# Side-chain swaps in a minibinder for a putative acetyltransferase

The target is a putative acetyltransferase from Bacillota.

Target sequence: MIRKATIADVGRMAEIIVYNNRKYYYPIFKDIEYSFQEFNVLSVAEQYRMDENFLKNTYLFQDTVVKGFICVIDQEVKKLYVDSFFQNEGIGQQLLLFAINNMKASHLWVLEKNKGAIRFYERYGFHLDGERAFEEGTTEVLLHMVRL

Starting binder sequence: SSNLTPSEKLKVLANMFLEGHRRLEEAIKEDDEKKKEKAEKMIKRIRRQMKIVAKEMAKDEKLKREYEEIVEEYEGIGRKVLKEVWKEMEKELQ

This is the structural model for those sequences.
């Protein structure tokens, strides 16, 4: 079931994103200091606690525990994370459809190397529009996707 | 792009470093602590990425020469950071 994030949820959201970063993004960016030192649960939870705009625009999937979250700001999907232990249970789909139907989500940036995410977004009506950028401070390419 | 050569990546990163440094100087002039911290984090990330590319270039004699050539293409803080990154990379391989 999907509900709005509160300050009480920042620790759990930080656990989800930090673990996902270490598992899926460290192999791409190869930056040990970032992934295993700077980007940690305590620092991310504090960042989220202080970010009113993030919190008011974030929704969680929860049943027994919080299993994923999505943040949409200005119709852009800023974050979509699912706890890796609950992958393939349709949680990402439910969060994305909620964002499309209730938050007017219409565009996003996705790593070029994240082919699975690109295919996932394509299933739900997003298409590459040809815009590209580097992930800030790296040479990893972000691709822009739009939903018409 | 996934198709950039190591030398192309290094040049992109060196140019990003110059922009990060420019933003840091602007933040100091403006006495804007949040902008300063953002620029400092960006610069640190760029330097770490440059070191990762330097490690790849160190595996190949042709790429080592290309690194040296790139160092000579830059002046001031750009040249300095490229030299520092190479030295730091060498220490880590020992």
């Amino acid at each position: 079931m999907i509900r709005k994030a509160t300050i009480a949820d920042v620790g759990r959201m930080a656990e989800i994103i930090v673990y996902n970063n270490r598992k899926y993004y460290y192999p791409i960016f190869k930056d040990i200091e970032y992934s295993f030192q700077e980007f940690n649960v305590l620092s991310v939870a504090e960042q989220y606690r202080m970010d009113e705009n993030f919190l008011k625009n974030t929704y969680l999937f929860q049943d027994t525990v919080v299993k994923g979250f999505i943040c949409v700001i200005d119709q852009e999907v800023k974050k979509l994370y699912v706890d890796s232990f609950f992958q393939n249970e349709g949680i990402g789909q439910q969060l994305l459809l909620f964002a499309i139907n209730n938050m007017k989500a219409s565009h996003l940036w996705v790593l070029e190397k994240n082919k699975g995410a690109i295919r996932f977004y394509e299933r739900y009506g997003f298409h590459l529009d040809g815009e590209r950028a580097f992930e800030e401070g790296t040479t990893e390419v972000l691709l822009h996707m739009v939903r018409l | 792009s996934s198709n950039l050569t190591p030398s192309e990546k290094l040049k992109v990163l060196a140019n990003m470093f110059l922009e990060g440094h420019r933003r840091l100087e602007e933040a100091i002039k403006e006495d804007d602590e949040k902008k300063k911290e953002k620029a400092e984090k960006m610069i640190k990330r760029i330097r770490r990425q440059m070191k990762i590319v330097a490690k790849e270039m160190a595996k190949d004699e042709k790429l080592k020469r290309e690194y040296e050539e790139i160092v000579e293409e830059y002046e001031g803080i750009g040249r300095k950071v490229l030299k520092e990154v190479w030295k730091e990379m060498e220490k880590e391989l020992q």

All structures and effects described here are computed predictions, and real binding may differ.

## Aspartate in place of Lys9, tyrosine in place of Gln49

This pair of swaps is likely a large setback. In the starting binder, our first baseline, Lys9 on helix 1 rests against target Thr139, while Gln49 on helix 2 touches target Thr138 and hydrogen-bonds to the backbone of target Phe29. The mutant cannot be placed reliably on the target. Aspartate may be repelled by this acidic surface, and tyrosine may not fit where glutamine does, but their effects cannot be separated.

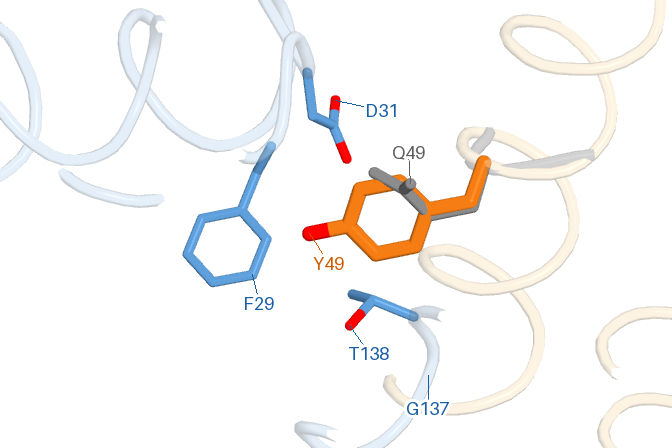
Tyrosine in place of Gln49, overlaid on the baseline pose, with the old side chain gray, the new one orange, and target residues including Phe29 and Thr138 blue. The close-ups each come from a single predicted structure, whose polar contacts are dashed; only those that persist from model to model count as bonds in the text.

## Serine in place of Leu13, tyrosine in place of Met16

For this mutant, predicted affinity declines sharply. Leu13 and Met16 lie a turn apart on helix 1 and together cover target Phe134, Gly137, Thr138 and Thr139. No dependable binding mode emerges once they change. Shrinking one side chain and enlarging the other probably spoils a fitted nonpolar patch.

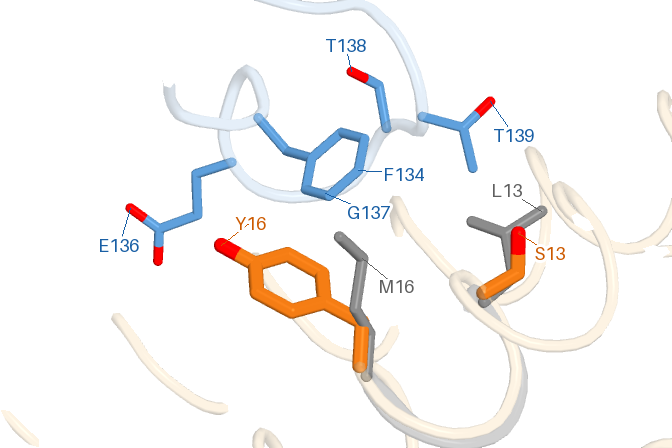
Serine in place of Leu13 and tyrosine in place of Met16, near target Phe134, Thr138 and Thr139.

## Tyrosine in place of Leu13

Applied alone, this swap is expected to yield a much looser binder. Leucine sits against target Thr138 and Thr139, whereas the mutant's position is uncertain. A long, rigid ring may not fit so close to the target loop.

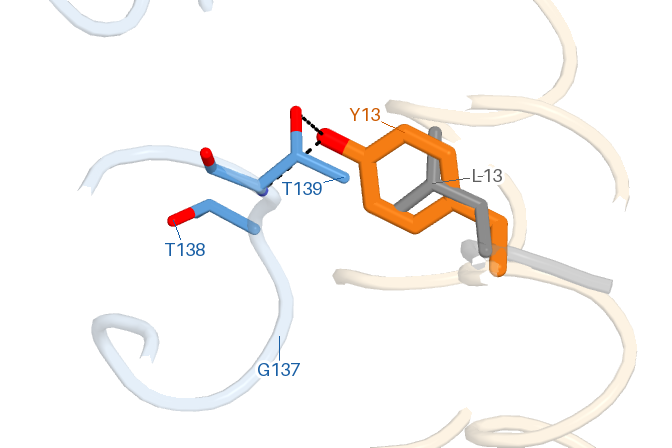
Tyrosine in place of Leu13, beside target Thr138 and Thr139.

## Glutamate in place of Lys44, serine in place of Gln49

The resulting binder is likely far looser than the baseline. Lys44 on helix 2 has no stable partner, and the mutant has no trustworthy pose. Serine may be too short to reach the backbone of target Phe29, while glutamate brings negative charge near target Glu38. Either could be responsible.

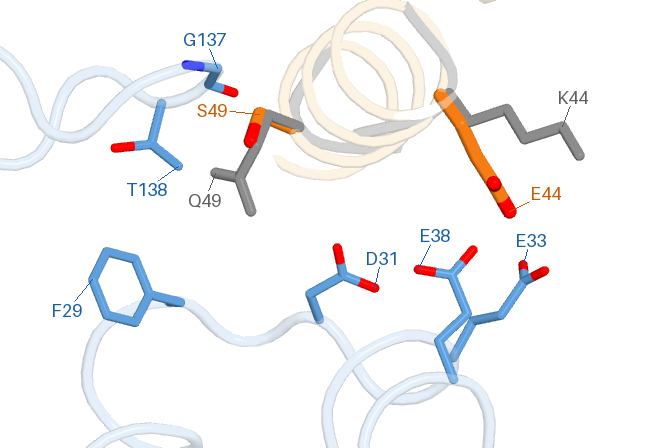
Glutamate in place of Lys44 and serine in place of Gln49, overlaid on the baseline pose near target Phe29, Glu38 and Thr138.

## Serine in place of Ile46

As modeled, this swap on helix 2 appears to enhance binding. Isoleucine lies against target Gly137; serine keeps that contact and adds a hydrogen bond between the two backbones. Binder Leu4 also gains contact with target Thr139, and binder Arg45 with target Glu135. Since the new bond does not use the hydroxyl, the benefit may come from a smaller side chain letting the loop approach. This mutant becomes the baseline.

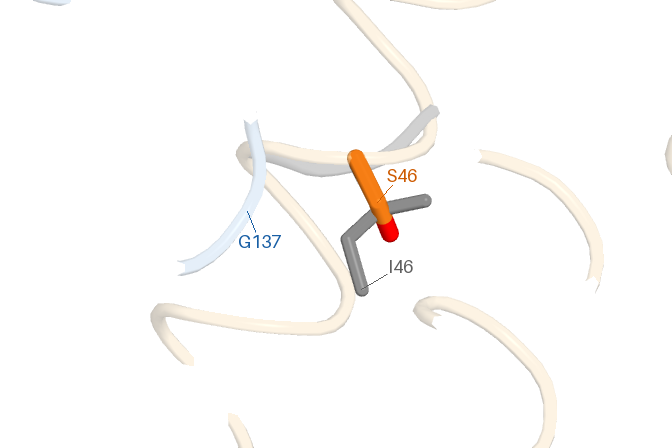
Serine in place of Ile46, beside target Gly137.

## Leucine in place of Met42

This swap is likely a wash. Both nonpolar side chains lean from helix 2 onto target Glu136, consistent with their similar size. A new backbone hydrogen bond between binder Ser1 and target Glu112 brings no evident advantage, and the baseline keeps methionine.

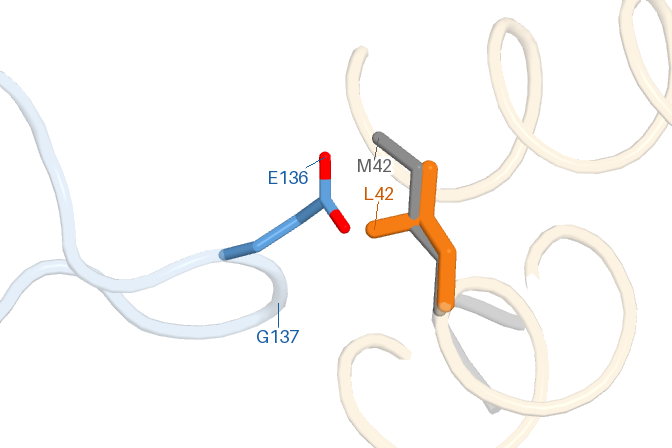
Leucine in place of Met42, beside target Glu136 and Gly137.

## Lysine in place of Arg23, asparagine in place of Arg45

For this mutant, computed affinity declines. Arg23 on helix 1 forms a salt bridge with target Glu136, which the shorter lysine fails to keep despite its charge. On helix 2, Asn45 preserves the hydrogen bond to that residue's backbone but gives up the salt bridge to target Glu135. Elsewhere, binder Lys38 meets target Glu136 and binder Arg48 meets target Tyr34, while binder Ile52 leaves target Lys30. The lost salt bridges plausibly outweigh the gains.

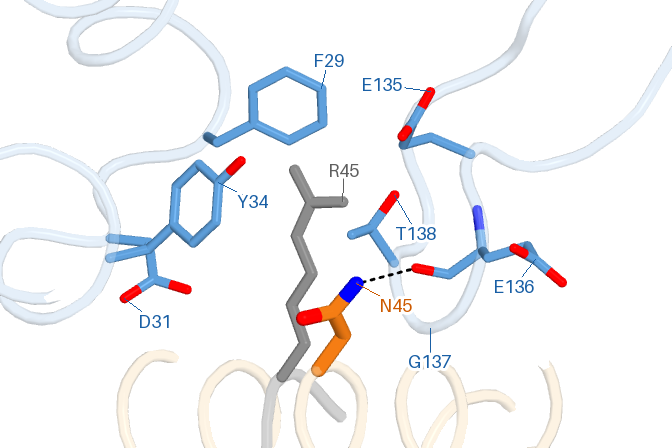
Asparagine in place of Arg45, near target Glu135, Glu136 and Gly137.

## Tryptophan in place of Ser1, aspartate in place of Met42

Together, these swaps are predicted to yield a much looser binder. Ser1, at the binder's tip, only grazes target Glu112 and Arg132, and Met42 rests on target Glu136. The mutant finds no reliable placement. Repulsion between aspartate and that glutamate is a reasonable guess, although the bulky tryptophan may contribute.

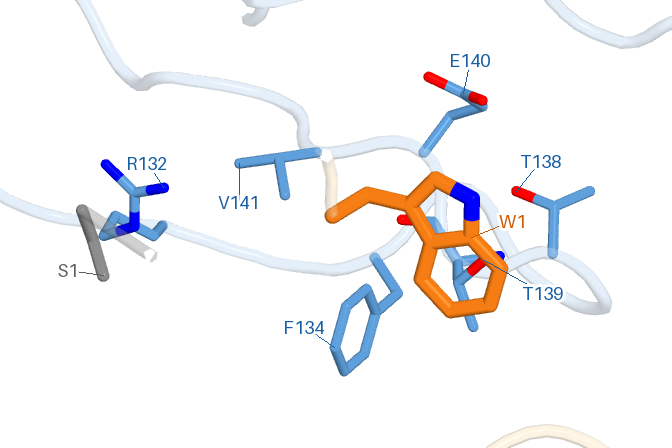
Tryptophan in place of Ser1, overlaid on the baseline pose near target Arg132 and Phe134.

## Asparagine in place of Ser1, leucine in place of Lys9

This mutant likely binds far more loosely than the baseline. Its pose is too uncertain to supply contacts. Leucine lacks the reach and charge of the lysine that meets target Thr139, which may matter beside an acidic loop. Both mutants lacking Lys9 fare badly, but each carries a second swap.

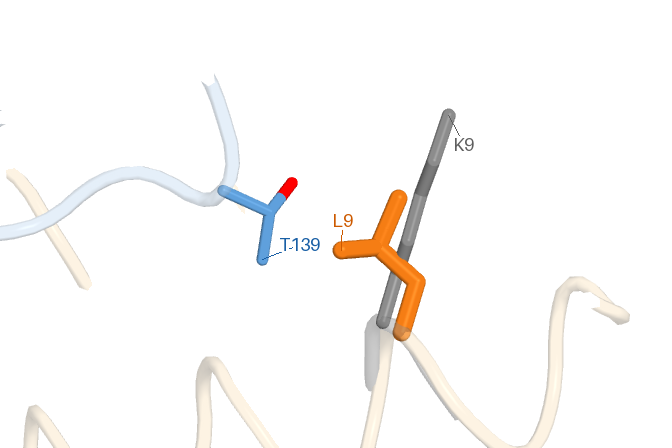
Leucine in place of Lys9, overlaid on the baseline pose beside target Thr139.

## Leucine in place of Met42, arginine in place of Lys44

Modeled together, these swaps appear to enhance binding. Leu42 keeps the contact with target Glu136. Where Lys44 only brushes target Glu38, arginine forms a salt bridge, although binder Ser46 slips from target Gly137. Leucine alone makes little difference on the same baseline, so arginine, with its longer reach and broad charged group, probably supplies the gain. Both swaps carry forward.

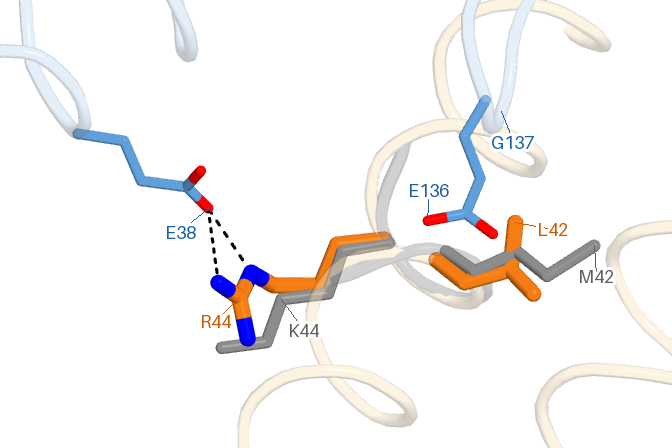
Leucine in place of Met42 and arginine in place of Lys44, near target Glu136 and Glu38.

## Phenylalanine in place of Lys41, threonine in place of Ser46

This pair is likely an improvement. Lys41 on helix 2 has no lasting target contact, whereas phenylalanine settles against target Tyr34, pairing two aromatic side chains. Threonine, a methyl group larger than serine but still smaller than isoleucine, restores packing against target Gly137. Either may help, and both enter the baseline.

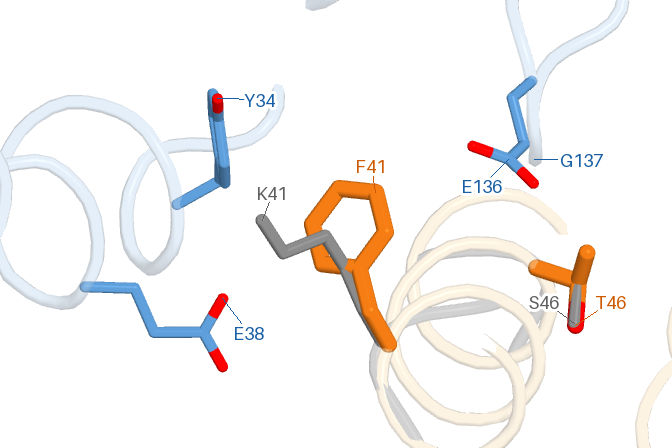
Phenylalanine in place of Lys41 and threonine in place of Ser46, near target Tyr34 and Gly137.

## Threonine in place of Arg45

With this swap, predicted affinity falls steeply. Arginine engages four consecutive target residues: Glu135 by a salt bridge, Glu136 by a hydrogen bond to its backbone, and Gly137 and Thr138 by packing. Short, uncharged threonine retains only the Gly137 contact, which probably explains the loss.

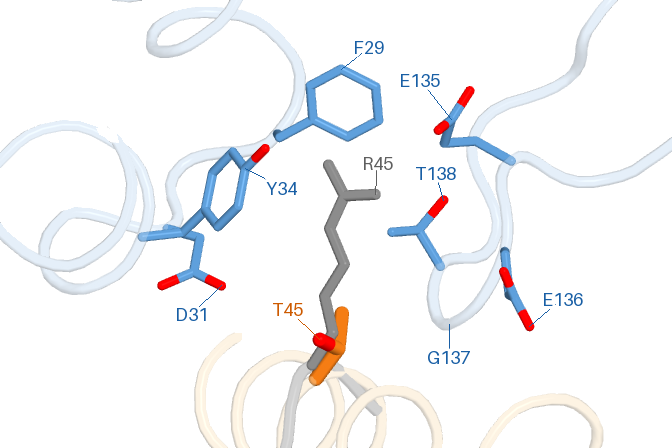
Threonine in place of Arg45, facing target Glu135 through Thr138.

## Serine in place of Arg45

Applied to the baseline, this swap is expected to give a much looser binder. Serine touches target Gly137 and hydrogen-bonds to its backbone, but loses arginine's links to target Glu135, Glu136 and Thr138. One new hydrogen bond seems a poor substitute for that network.

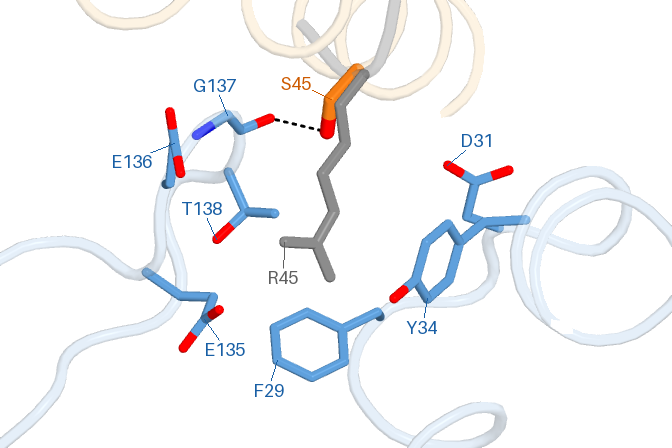
Serine in place of Arg45, facing target Glu135 through Thr138.

## Tryptophan in place of Val12

This binder is likely looser than the baseline. From helix 1, tryptophan touches target Phe134 and Thr139 just as valine does. However, binder Met16, one turn away, loses target Phe134, Gly137 and Thr138. The large ring apparently keeps its own contacts at its neighbor's expense.

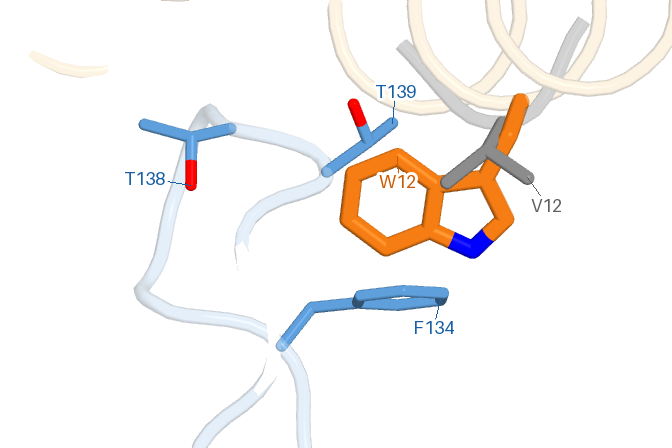
Tryptophan in place of Val12, beside target Phe134 and Thr139.

## Isoleucine in place of Val12, lysine in place of Phe41

In the model, this combination appears to impair binding. Isoleucine retains valine's contacts with target Phe134 and Thr139. Lysine loses the packing against target Tyr34 and scarcely reaches target Glu38, while binder Arg45 gains some contact with target Glu135. Losing the aromatic pairing is the more visible explanation, but extra bulk at binder position 12 cannot be excluded.

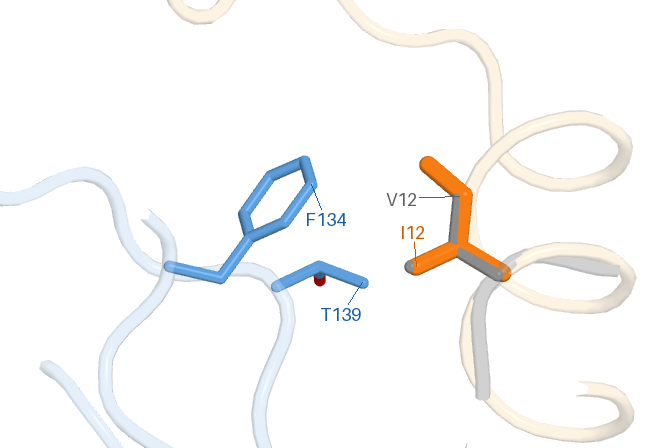
Isoleucine in place of Val12, beside target Phe134 and Thr139.

## Tryptophan in place of Arg45

This swap is likely a major setback, and no convincing complex emerges. Tryptophan is large but cannot reproduce arginine's salt bridge to target Glu135. Alongside the shorter replacements, it suggests that this position needs charge and flexible reach together.

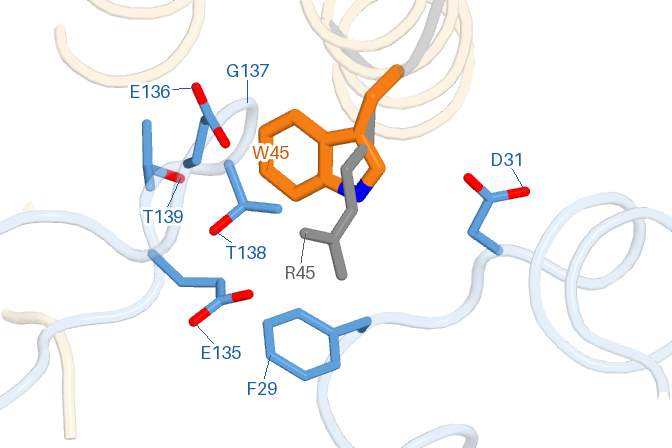
Tryptophan in place of Arg45, overlaid on the baseline pose near target Glu135 through Thr139.

## The final design and what the target favors

The best design carries phenylalanine in place of Lys41, leucine in place of Met42, arginine in place of Lys44 and threonine in place of Ile46. It is predicted to bind far better than the start, with a confidently modeled interface.

Final binder sequence: SSNLTPSEKLKVLANMFLEGHRRLEEAIKEDDEKKKEKAEFLIRRTRRQMKIVAKEMAKDEKLKREYEEIVEEYEGIGRKVLKEVWKEMEKELQ

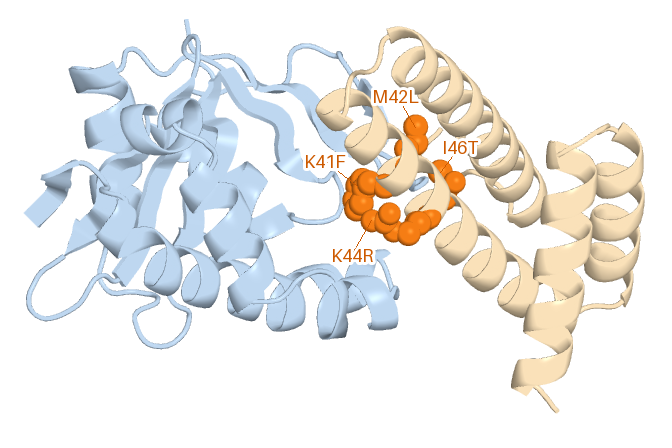
The final complex, with the target pale blue, the binder pale orange, and side chains that differ from the start as orange spheres.

The predictions favor arginines facing the target's acidic residues. Binder Arg45, paired with target Glu135, has the strongest support. Binder Arg44 pairs with target Glu38, Arg23 with target Glu136, and the untested Arg48 with target Asp31, Glu33 and Glu38.

Against the target loop from Phe134 to Thr139, they favor moderate nonpolar side chains on the binder: Val12, Leu13, Met16, and leucine or methionine at 42. A small residue at binder position 46 suits target Gly137, and a ring at 41 appears to suit target Tyr34. Binder Lys9 and Gln49 seem worth keeping, although their evidence, like that for Phe41, comes from paired swaps.

The predictions disfavor replacing binder Arg45 or putting bulky rings at positions 12 and 13. Less certainly, they also disfavor adding negative charge opposite this already acidic surface.